Target: inclusion body protein from Polyangiaceae, MSTIYNVLIVIDCDSIMSGTTDPGKVIQMYADPSIVQKDANGSSTQGSYELSIEVQNQDVIRWFMFPKEVKASDTDQGYTAIVSSDYAWNDAKLLASWTAYDGQGTILIYKPDAQPLPSGTTATVATVGDYKPYIQAQAVLPGRPDPGTNQQEAYTFYVDIYQGTTKVKTYSWDPFVTVTQPG
Starting binder: GNSMVRAFEEFVDNIEKFTPKEIIRFIRFALDVPEFIAQPNAKELIDRMLERVKDHPAVEEIKKEVDRKLPQ

Folding the sequences together gives this model.
Amino acid sequence: MSTIYNVLIVIDCDSIMSGTTDPGKVIQMYADPSIVQKDANGSSTQGSYELSIEVQNQDVIRWFMFPKEVKASDTDQGYTAIVSSDYAWNDAKLLASWTAYDGQGTILIYKPDAQPLPSGTTATVATVGDYKPYIQAQAVLPGRPDPGTNQQEAYTFYVDIYQGTTKVKTYSWDPFVTVTQPG
Amino acid sequence: GNSMVRAFEEFVDNIEKFTPKEIIRFIRFALDVPEFIAQPNAKELIDRMLERVKDHPAVEEIKKEVDRKLPQ
């Protein structure tokens, strides 16, 4: 039986666009403490840009994108971050069936006036009121793994940053996933 | 376990890392996540965030949005 685990991603678009290159200053990732692993120094990875989680084979992970940009004025559109449609299905060996959800199979847009993704997608990107704030994948181990088998990988998470309708940057960082066969 | 509530609760547990404006944006974001607002403790989590921004000029507007979008 599979479980759905949710990950909240906080992204500081303003700092990224102003030239901050350290992902530890612009990305925070949060999840259920029960699946959060420690880093090599024994510190929890909760809230870090390289969140390390452990899930069971066939579990589902949903990543919710929260762009925390600060507008320059009340009339600024600000920035939004959406999952890049060009990369998500190719970057990981332990994560499959990548899907951006609005319940109808379209790409999530966090702001009402953001344009649809510019490449490779069906032109059904949601408008105002149809936001689904997550992308999803299924954790998979290859073949028929024995109970207790596990594998870990760093995967690359790609986001496109938009200002209004213009993609202004693609940004990425490498969190971790461990997939374990129960039993 | 309800992992949505626990992930959002971890954000709230780290609220001191965020500015009042960022917290207000998160409240609005969370109000648009059906899986979150359906939870019994969603109001409690939102109230914790509202207390942190109680002196912000937009707080009364946000309270009205919360009243409109949360059940009860």
């Amino acid at each position: 039986m599979s479980t759905i685990y949710n990950v909240l991603i906080v992204i500081d678009c303003d700092s990224i666009m102003s030239g901050t290159t350290d992902p530890g200053k612009v990305i925070q990732m949060y999840a259920d403490p029960s699946i959060v692993q420690k880093d090599a120094n024994g510190s929890s990875t909760q809230g870090s840009y390289e969140l390390s989680i452990e899930v069971q084979n066939q579990d589902v992970i949903r990543w919710f994108m929260f762009p925390k940009e600060v507008k320059a004025s009340d009339t600024d559109q600000g920035y939004t971050a959406i999952v890049s449609s060009d990369y998500a299905w190719n970057d990981a060996k332990l994560l499959a069936s990548w899907t951006a959800y609005d319940g109808q199979g379209t790409i999530l847009i966090y702001k009402p006036d953001a344009q649809p993704l510019p490449s490779g997608t069906t032109a059904t990107v949601a408008t105002v009121g149809d936001y689904k704030p997550y992308i999803q994948a299924q954790a998979v181990l290859p073949g028929r793994p024995d109970p207790g088998t596990n594998q870990q990988e760093a995967y690359t998470f790609y986001v496109d940053i938009y200002q209004g309708t213009t993609k202004v940057k693609t940004y990425s960082w490498d969190p971790f996933v461990t997939v374990t066969q129960p039993g | 376990g309800n992992s949505m509530v626990r992930a959002f609760e971890e954000f709230v547990d780290n609220i001191e890392k965020f500015t009042p404006k960022e917290i207000i944006r998160f409240i609005r974001f969370a109000l648009d996540v059906p899986e979150f607002i359906a939870q019994p403790n969603a109001k409690e989590l939102i109230d914790r965030m509202l207390e942190r921004v109680k002196d912000h000029p937009a707080v009364e507007e946000i309270k009205k949005e919360v009243d409109r979008k949360l059940p009860q």

Structures and binding outcomes alike are computed here, not measured, so experiments could tell a different story.

## Trial 1: A7L + E22W

The incumbent is the starting design. On binder helix 1, A7 rests against target A31. On helix 2, E22 packs on target K68 and forms a salt bridge with it. A7L + E22W: keep or toss, binding-wise?

Prediction: Toss; binding worsens, by a large margin. L7 reaches target L8, Y30 and A31, and W22 covers V10, F66 and K68, but the binder shifts and F8 loses target L8. Perhaps the larger side chains force that shift; the incumbent stays.

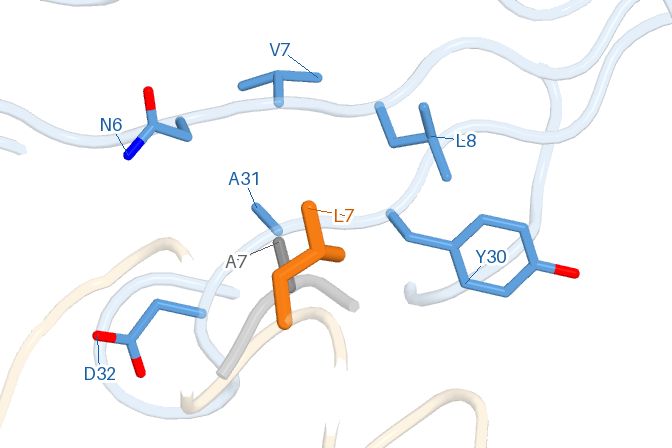
Close-up of A7L beside target N6, L8, Y30 and A31, with the old side chain gray, the new one orange and the target's residues blue. These views use one predicted model apiece and draw its polar contacts as dashes; the text goes by what most predictions agree on, which may be fewer bonds.

## Trial 2: K21R + E22I

Both residues sit on helix 2. K21 only grazes target V70 and K71, while E22 packs on target K68 and pairs with its charge. Is K21R + E22I something I'd regret ordering, binding-wise?

Prediction: Probably; binding gets worse. R21 still only grazes the target, at V70 and A72. I22 packs on F66, K68 and E69, but R25 loses its hydrogen bond to the backbone of P67. A likely factor is that isoleucine cannot answer the positive charge of K68. The incumbent stays.

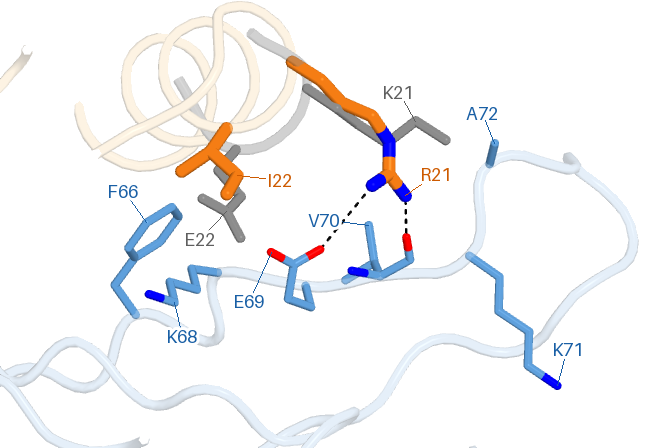
Close-up of E22I and K21R near target F66, K68, E69 and V70.

## Trial 3: F8Y + E35N

F8, on helix 1, packs on target L8. E35, on helix 3, lies at the fringe near target R62 and Y134. Does F8Y + E35N confer improved recognition of the target?

Prediction: No, recognition worsens, and by a lot. The model finds no position for the binder that it can trust, so there are no new contacts to read and no way to divide the blame. The incumbent stays.

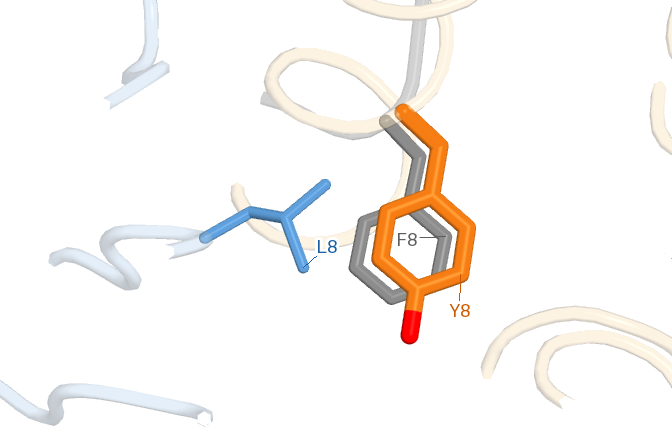
Close-up of F8Y and target L8.

## Trial 4: N2Q + E10Q

N2, in the leading loop, has no steady contact with the target. E10, on helix 1, packs on target Y30, P33 and Q46. Is the binding of the binder to the target lower or higher after N2Q + E10Q?

Prediction: Higher. Q10 keeps all three neighbors and adds a hydrogen bond to target Q46, while Q2 still touches nothing steadily. E22 loses its salt bridge with K68, though it still packs there. A neutral amide probably suits the neutral Q46 better than a charged acid does. Both mutations carry forward in the new incumbent.

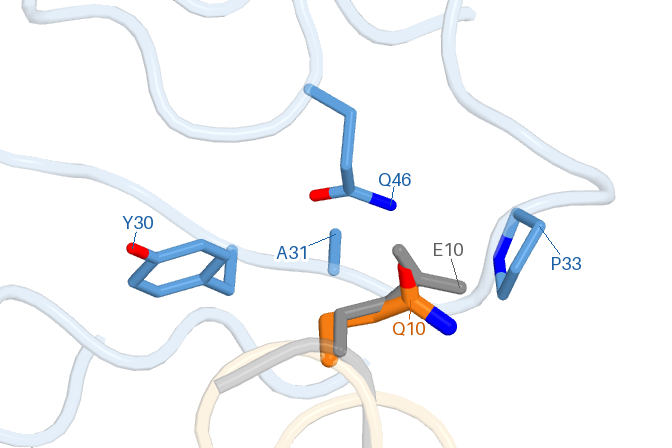
Close-up of E10Q with target Y30, P33 and Q46.

## Trial 5: R6H + K21I + E35T

On helix 1, R6 packs on target D32 and forms a salt bridge with it. K21, on helix 2, grazes target V70, K71 and D113. E35, on helix 3, has a salt bridge with target K132. In a hypothetical where the incumbent acquires R6H + K21I + E35T, which direction would binding move?

Prediction: Downward, most likely, and far. H6 keeps a hydrogen bond to D32, I21 packs on V70, and E22 regains its salt bridge with K68. T35, however, has no steady contact. The loss of two charge pairings, at D32 and K132, may outweigh those gains. The incumbent stays.

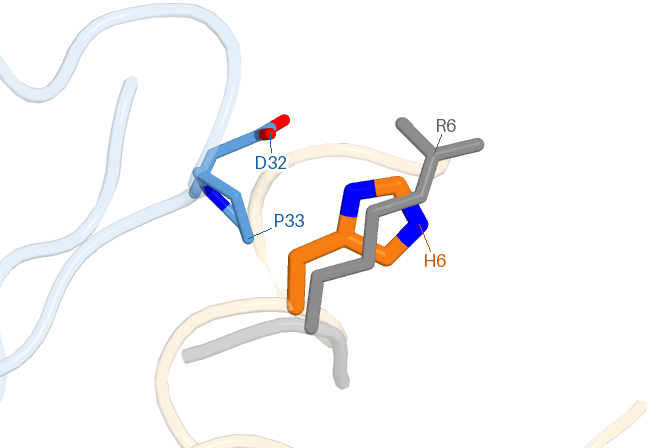
Close-up of R6H with target D32 and P33.

## Trial 6: F11V + K69F

F11, on helix 1, packs on target L8, V10 and F66. K69, on the binder's last helix, has no steady contact. F11V + K69F: keep or toss, binding-wise?

Prediction: Toss; binding worsens greatly. V11 touches only target Y30, and F69 is as idle as K69 was. E22 regains its salt bridge with K68, but R25 loses a hydrogen bond to that residue's backbone. Valine is probably too small to fill the space F11 occupied. The incumbent stays.

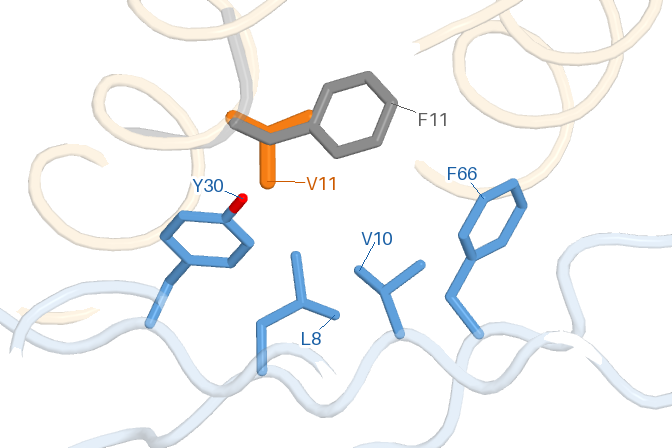
Close-up of F11V with target L8, V10, Y30 and F66.

## Trial 7: F11L + K21E + F26I

F11 packs on target L8, V10 and F66. F26, on helix 2, packs on L8 and F66, and K21 grazes V70, K71 and D113. Is F11L + K21E + F26I something I'd regret ordering, binding-wise?

Prediction: Probably; binding gets much worse. The binder shifts, L11 keeps only target Y30, and neither E21 nor I26 holds a steady contact. Q10 also loses its hydrogen bond to Q46. Two aromatic rings leave a greasy patch at once, a plausible cause, though the trial cannot separate them. The incumbent stays.

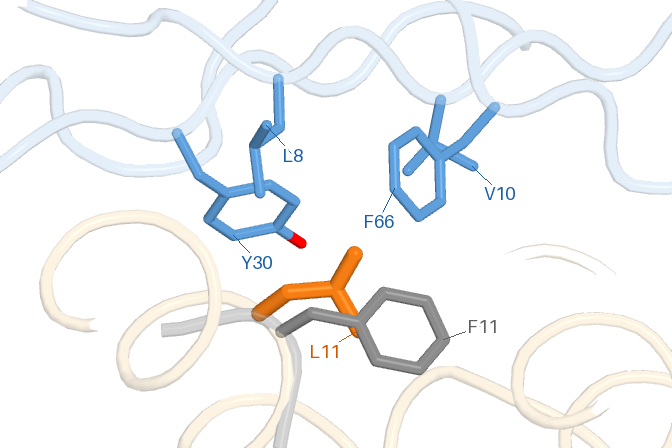
Close-up of F11L with target L8, V10, Y30 and F66.

## Trial 8: R6M + E22Y + D32I

R6 pairs with target D32, and E22 packs on target K68. The binder's own D32, at the end of helix 2, grazes target Y110. Does R6M + E22Y + D32I confer improved recognition of the target?

Prediction: No, recognition worsens severely. The modelled binder has no dependable placement, so its contacts cannot be read. All three mutations remove a charge, which may matter beside a target surface that carries charges of its own. The incumbent stays.

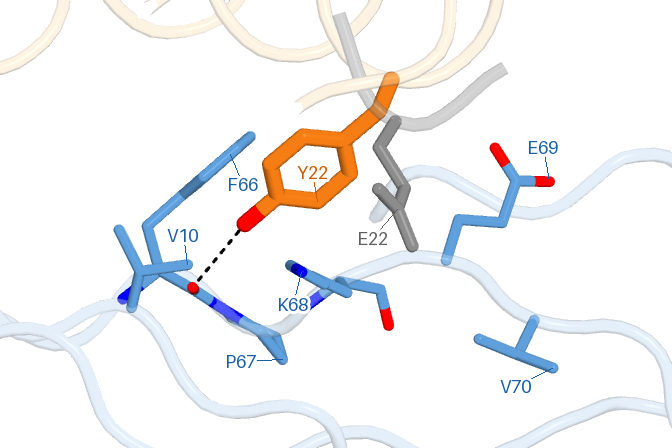
Close-up of E22Y with target F66, K68, E69 and V70.

## Trial 9: F8W + E22L + R25Y

F8 packs on target L8, and E22 on target K68. R25, on helix 2, packs on target F66 and V70 and hydrogen-bonds to the backbone of P67 and K68. Is the binding of the binder to the target lower or higher after F8W + E22L + R25Y?

Prediction: Lower, by a wide margin. W8 still meets L8, L22 adds V10 to K68, and Y25 packs on F66, P67 and V70. Yet the binder shifts, R25's backbone hydrogen bonds are gone, and M4 loses target F64. Extra greasy contact apparently does not repay the lost polar ones. The incumbent stays.

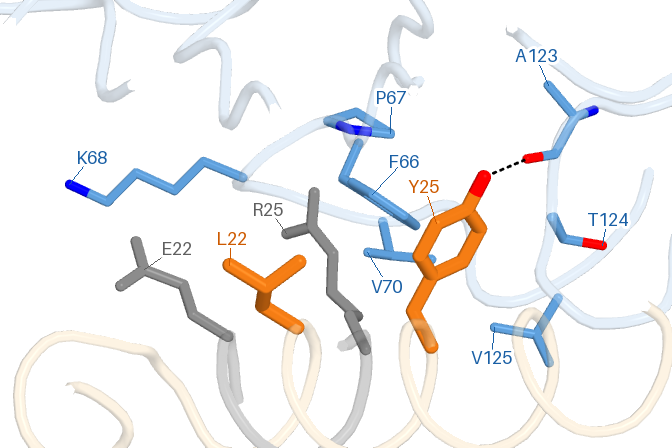
Close-up of R25Y and E22L with target F66, P67, K68 and V70.

## Trial 10: F18Y + F29W

F18, in the loop between helices 1 and 2, packs on target Q28 and K68. F29, on helix 2, packs on target L8, M65 and F66. In a hypothetical where the incumbent acquires F18Y + F29W, which direction would binding move?

Prediction: Upward, most likely. Y18 packs on V10 and K68 and hydrogen-bonds to Q28 and Y30. W29 keeps its old neighbors and adds F64 and K132. R25 loses a hydrogen bond to the backbone of K68. The likely benefit is a polar group for Y18 and a broader ring for W29, though their shares are unknown. Both carry forward in the new incumbent.

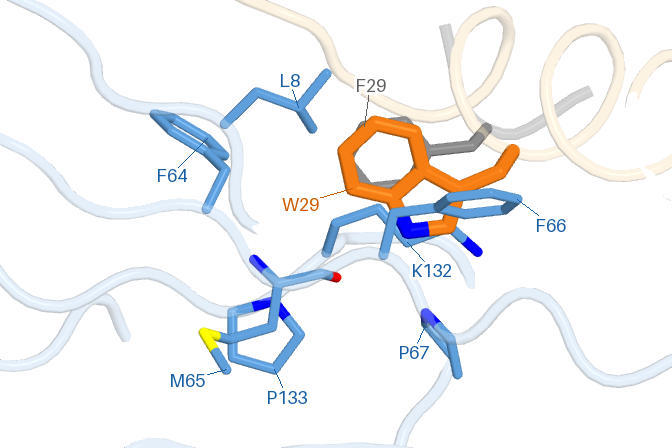
Close-up of F29W with target L8, F64, M65, F66 and K132.

## Trial 11: M4V + F26Y

M4, on helix 1, packs on target N6 and F64. F26, on helix 2, packs on target L8 and F66. M4V + F26Y: keep or toss, binding-wise?

Prediction: Toss; binding worsens by a large margin. The model cannot place this variant reliably, so no new contacts can be trusted. Valine is shorter than methionine and tyrosine adds a polar group among greasy neighbors; either could hurt. The incumbent stays.

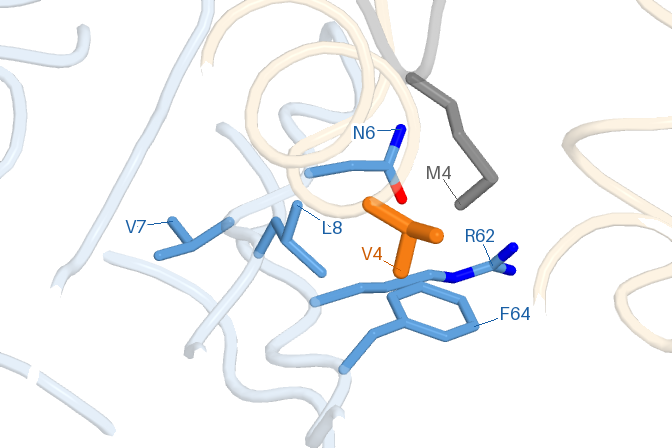
Close-up of M4V, laid onto the earlier design's pose, with target N6, L8 and F64.

## Trial 12: G1Q + A7V + V33I

G1, at the start of the leading loop, has no steady contact. A7 packs on target A31, and V33, in the loop after helix 2, on target F64. Is G1Q + A7V + V33I something I'd regret ordering, binding-wise?

Prediction: No, it improves binding. Q1 packs on target I4, V7 spans N6, L8, Y30 and A31, and I33 adds K132 to F64. The backbone of Q2 now hydrogen-bonds with I4 and N6, while S3 loses its contacts with Y5 and N6. Modestly larger side chains probably fill space without crowding. All three carry forward in the new incumbent.

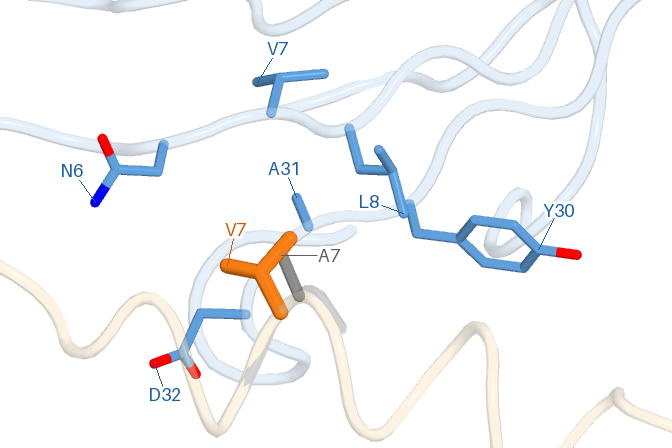
Close-up of A7V with target N6, L8, Y30 and A31.

## Trial 13: Y18H + D32R + P34L

Y18 packs on target V10, Q28 and K68 and hydrogen-bonds to Q28 and Y30. The binder's D32 packs on target K132, and P34, on helix 3, grazes target Y131. Does Y18H + D32R + P34L confer improved recognition of the target?

Prediction: No, recognition worsens greatly. H18 keeps only the hydrogen bond to Y30, R32 merely grazes D130 and Y131, and L34 has no steady contact. Part of the cost may be R32's positive charge near the positive K132. The incumbent stays.

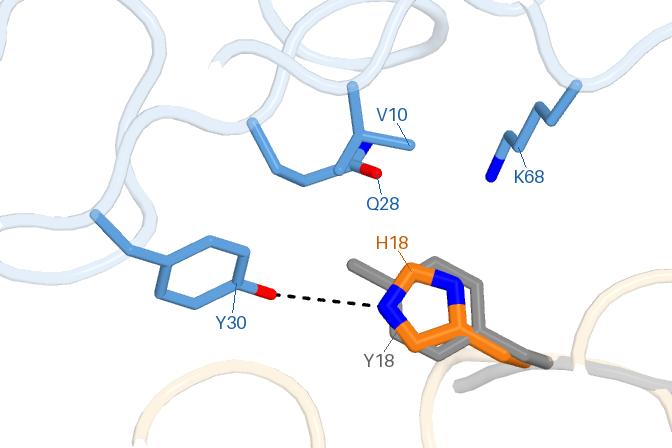
Close-up of Y18H with target V10, Q28, Y30 and K68.

## Trial 14: K21Y + E22H + E35L

K21 has no steady contact, E22 packs on target K68, and E35 grazes target R62 and Y134. Is the binding of the binder to the target lower or higher after K21Y + E22H + E35L?

Prediction: Lower, by a lot. No binder position emerges that the model can vouch for. Two acids near basic target residues are gone, which may contribute, but the contacts cannot confirm it. The incumbent stays.

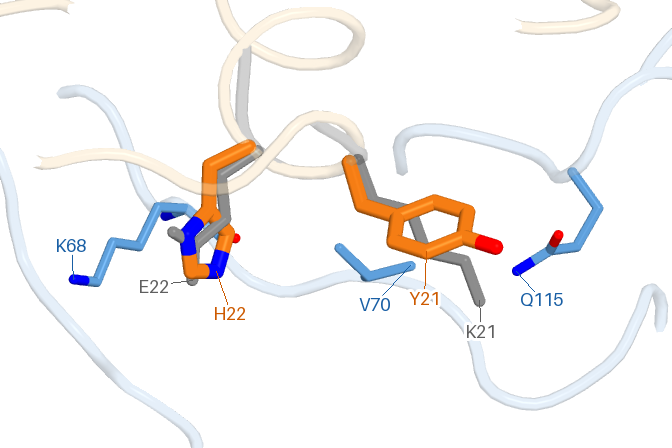
Close-up of E22H and K21Y, laid onto the earlier design's pose, with target K68 and V70.

## Trial 15: F26L + E35Q

F26 packs on target L8 and F66, and E35 grazes target R62 and Y134. In a hypothetical where the incumbent acquires F26L + E35Q, which direction would binding move?

Prediction: Downward, most likely, and far. Again the modelled placement is too uncertain to read. Leucine lacks the aromatic ring of F26, a possible cause, but E35Q changes alongside it. The incumbent stays.

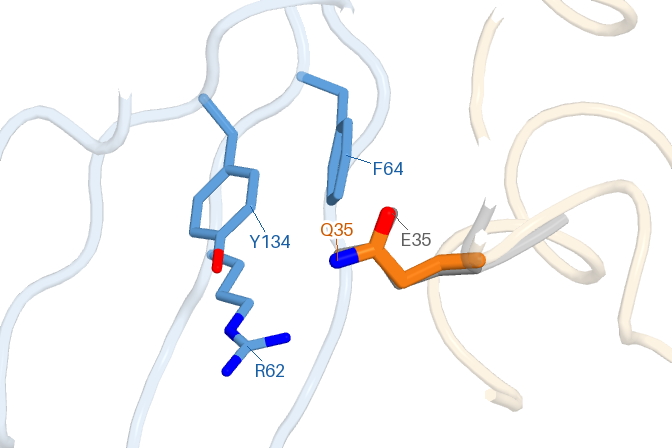
Close-up of E35Q, laid onto the earlier design's pose, with target R62, F64 and Y134.

## Trial 16: Q1E + R6F + P34V

Q1 packs on target I4, R6 holds its salt bridge with target D32, and P34 grazes target Y131. Q1E + R6F + P34V: keep or toss, binding-wise?

Prediction: Toss; binding worsens. E1 only grazes I4 and R62, F6 still packs on D32, and V34 has no steady contact. Phenylalanine cannot offer the charge that D32 attracts, a likely part of the loss. The incumbent stays.

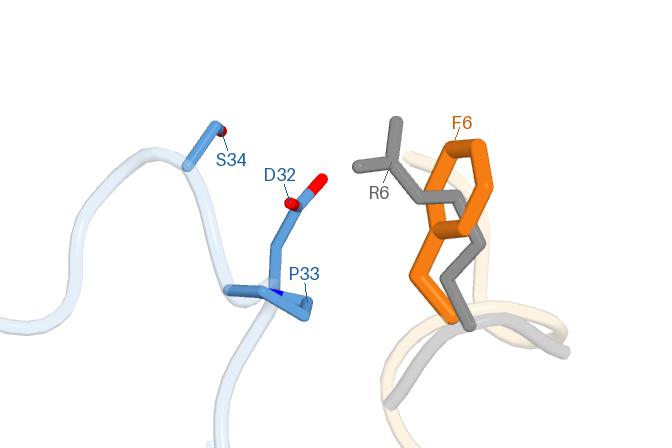
Close-up of R6F with target D32, P33 and S34.

## What this target wants

The overall best is the incumbent from trial 12, predicted to bind far better than the start. It carries N2Q, E10Q, F18Y, F29W, G1Q, A7V and V33I.

Final binder: QQSMVRVFEQFVDNIEKYTPKEIIRFIRWALDIPEFIAQPNAKELIDRMLERVKDHPAVEEIKKEVDRKLPQ

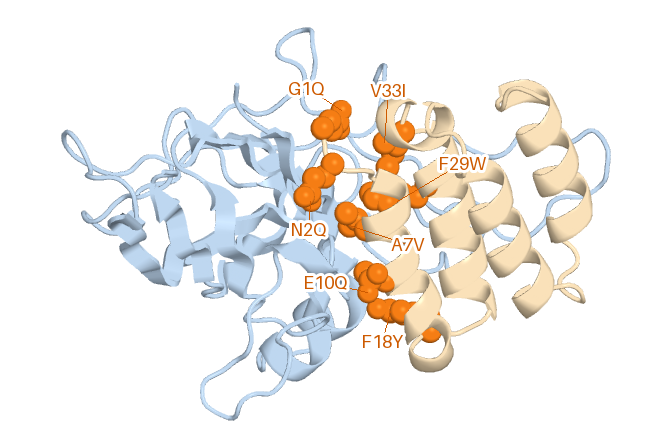
The whole final complex, target pale blue and binder pale orange, with side chains that differ from the start as orange spheres.

The predictions favor an aromatic core on the binder: F8, F11, F26 and W29 against the target's L8, V10, F64 and F66. Every replacement tried at F8, F11 or F26 is in a losing set, even other aromatics at F8 and F26. M4 supports this core, and its one replacement, valine, also loses.

Around the core, matched polarity is favored: R6 facing target D32, Q10 facing Q46, Y18 facing Q28 and Y30, and R25 reaching the backbone of P67. An acid at position 22 looks worth keeping near K68, since all five uncharged or weakly basic replacements lose. Its salt bridge alone does not decide the outcome, because it comes and goes in winning and losing designs alike.

Position 7 favors modest bulk: valine is in a winning set, leucine in a losing one. At the leading loop, Q1 packing on I4 and Q2's backbone hydrogen bonds look useful.

The predictions advise against trimming the core aromatics, removing the charge at R6 or the binder's D32, and casually altering K21, P34 or E35, despite their mostly slight contacts. Since every trial combines mutations, these remain leanings about single positions, not proof.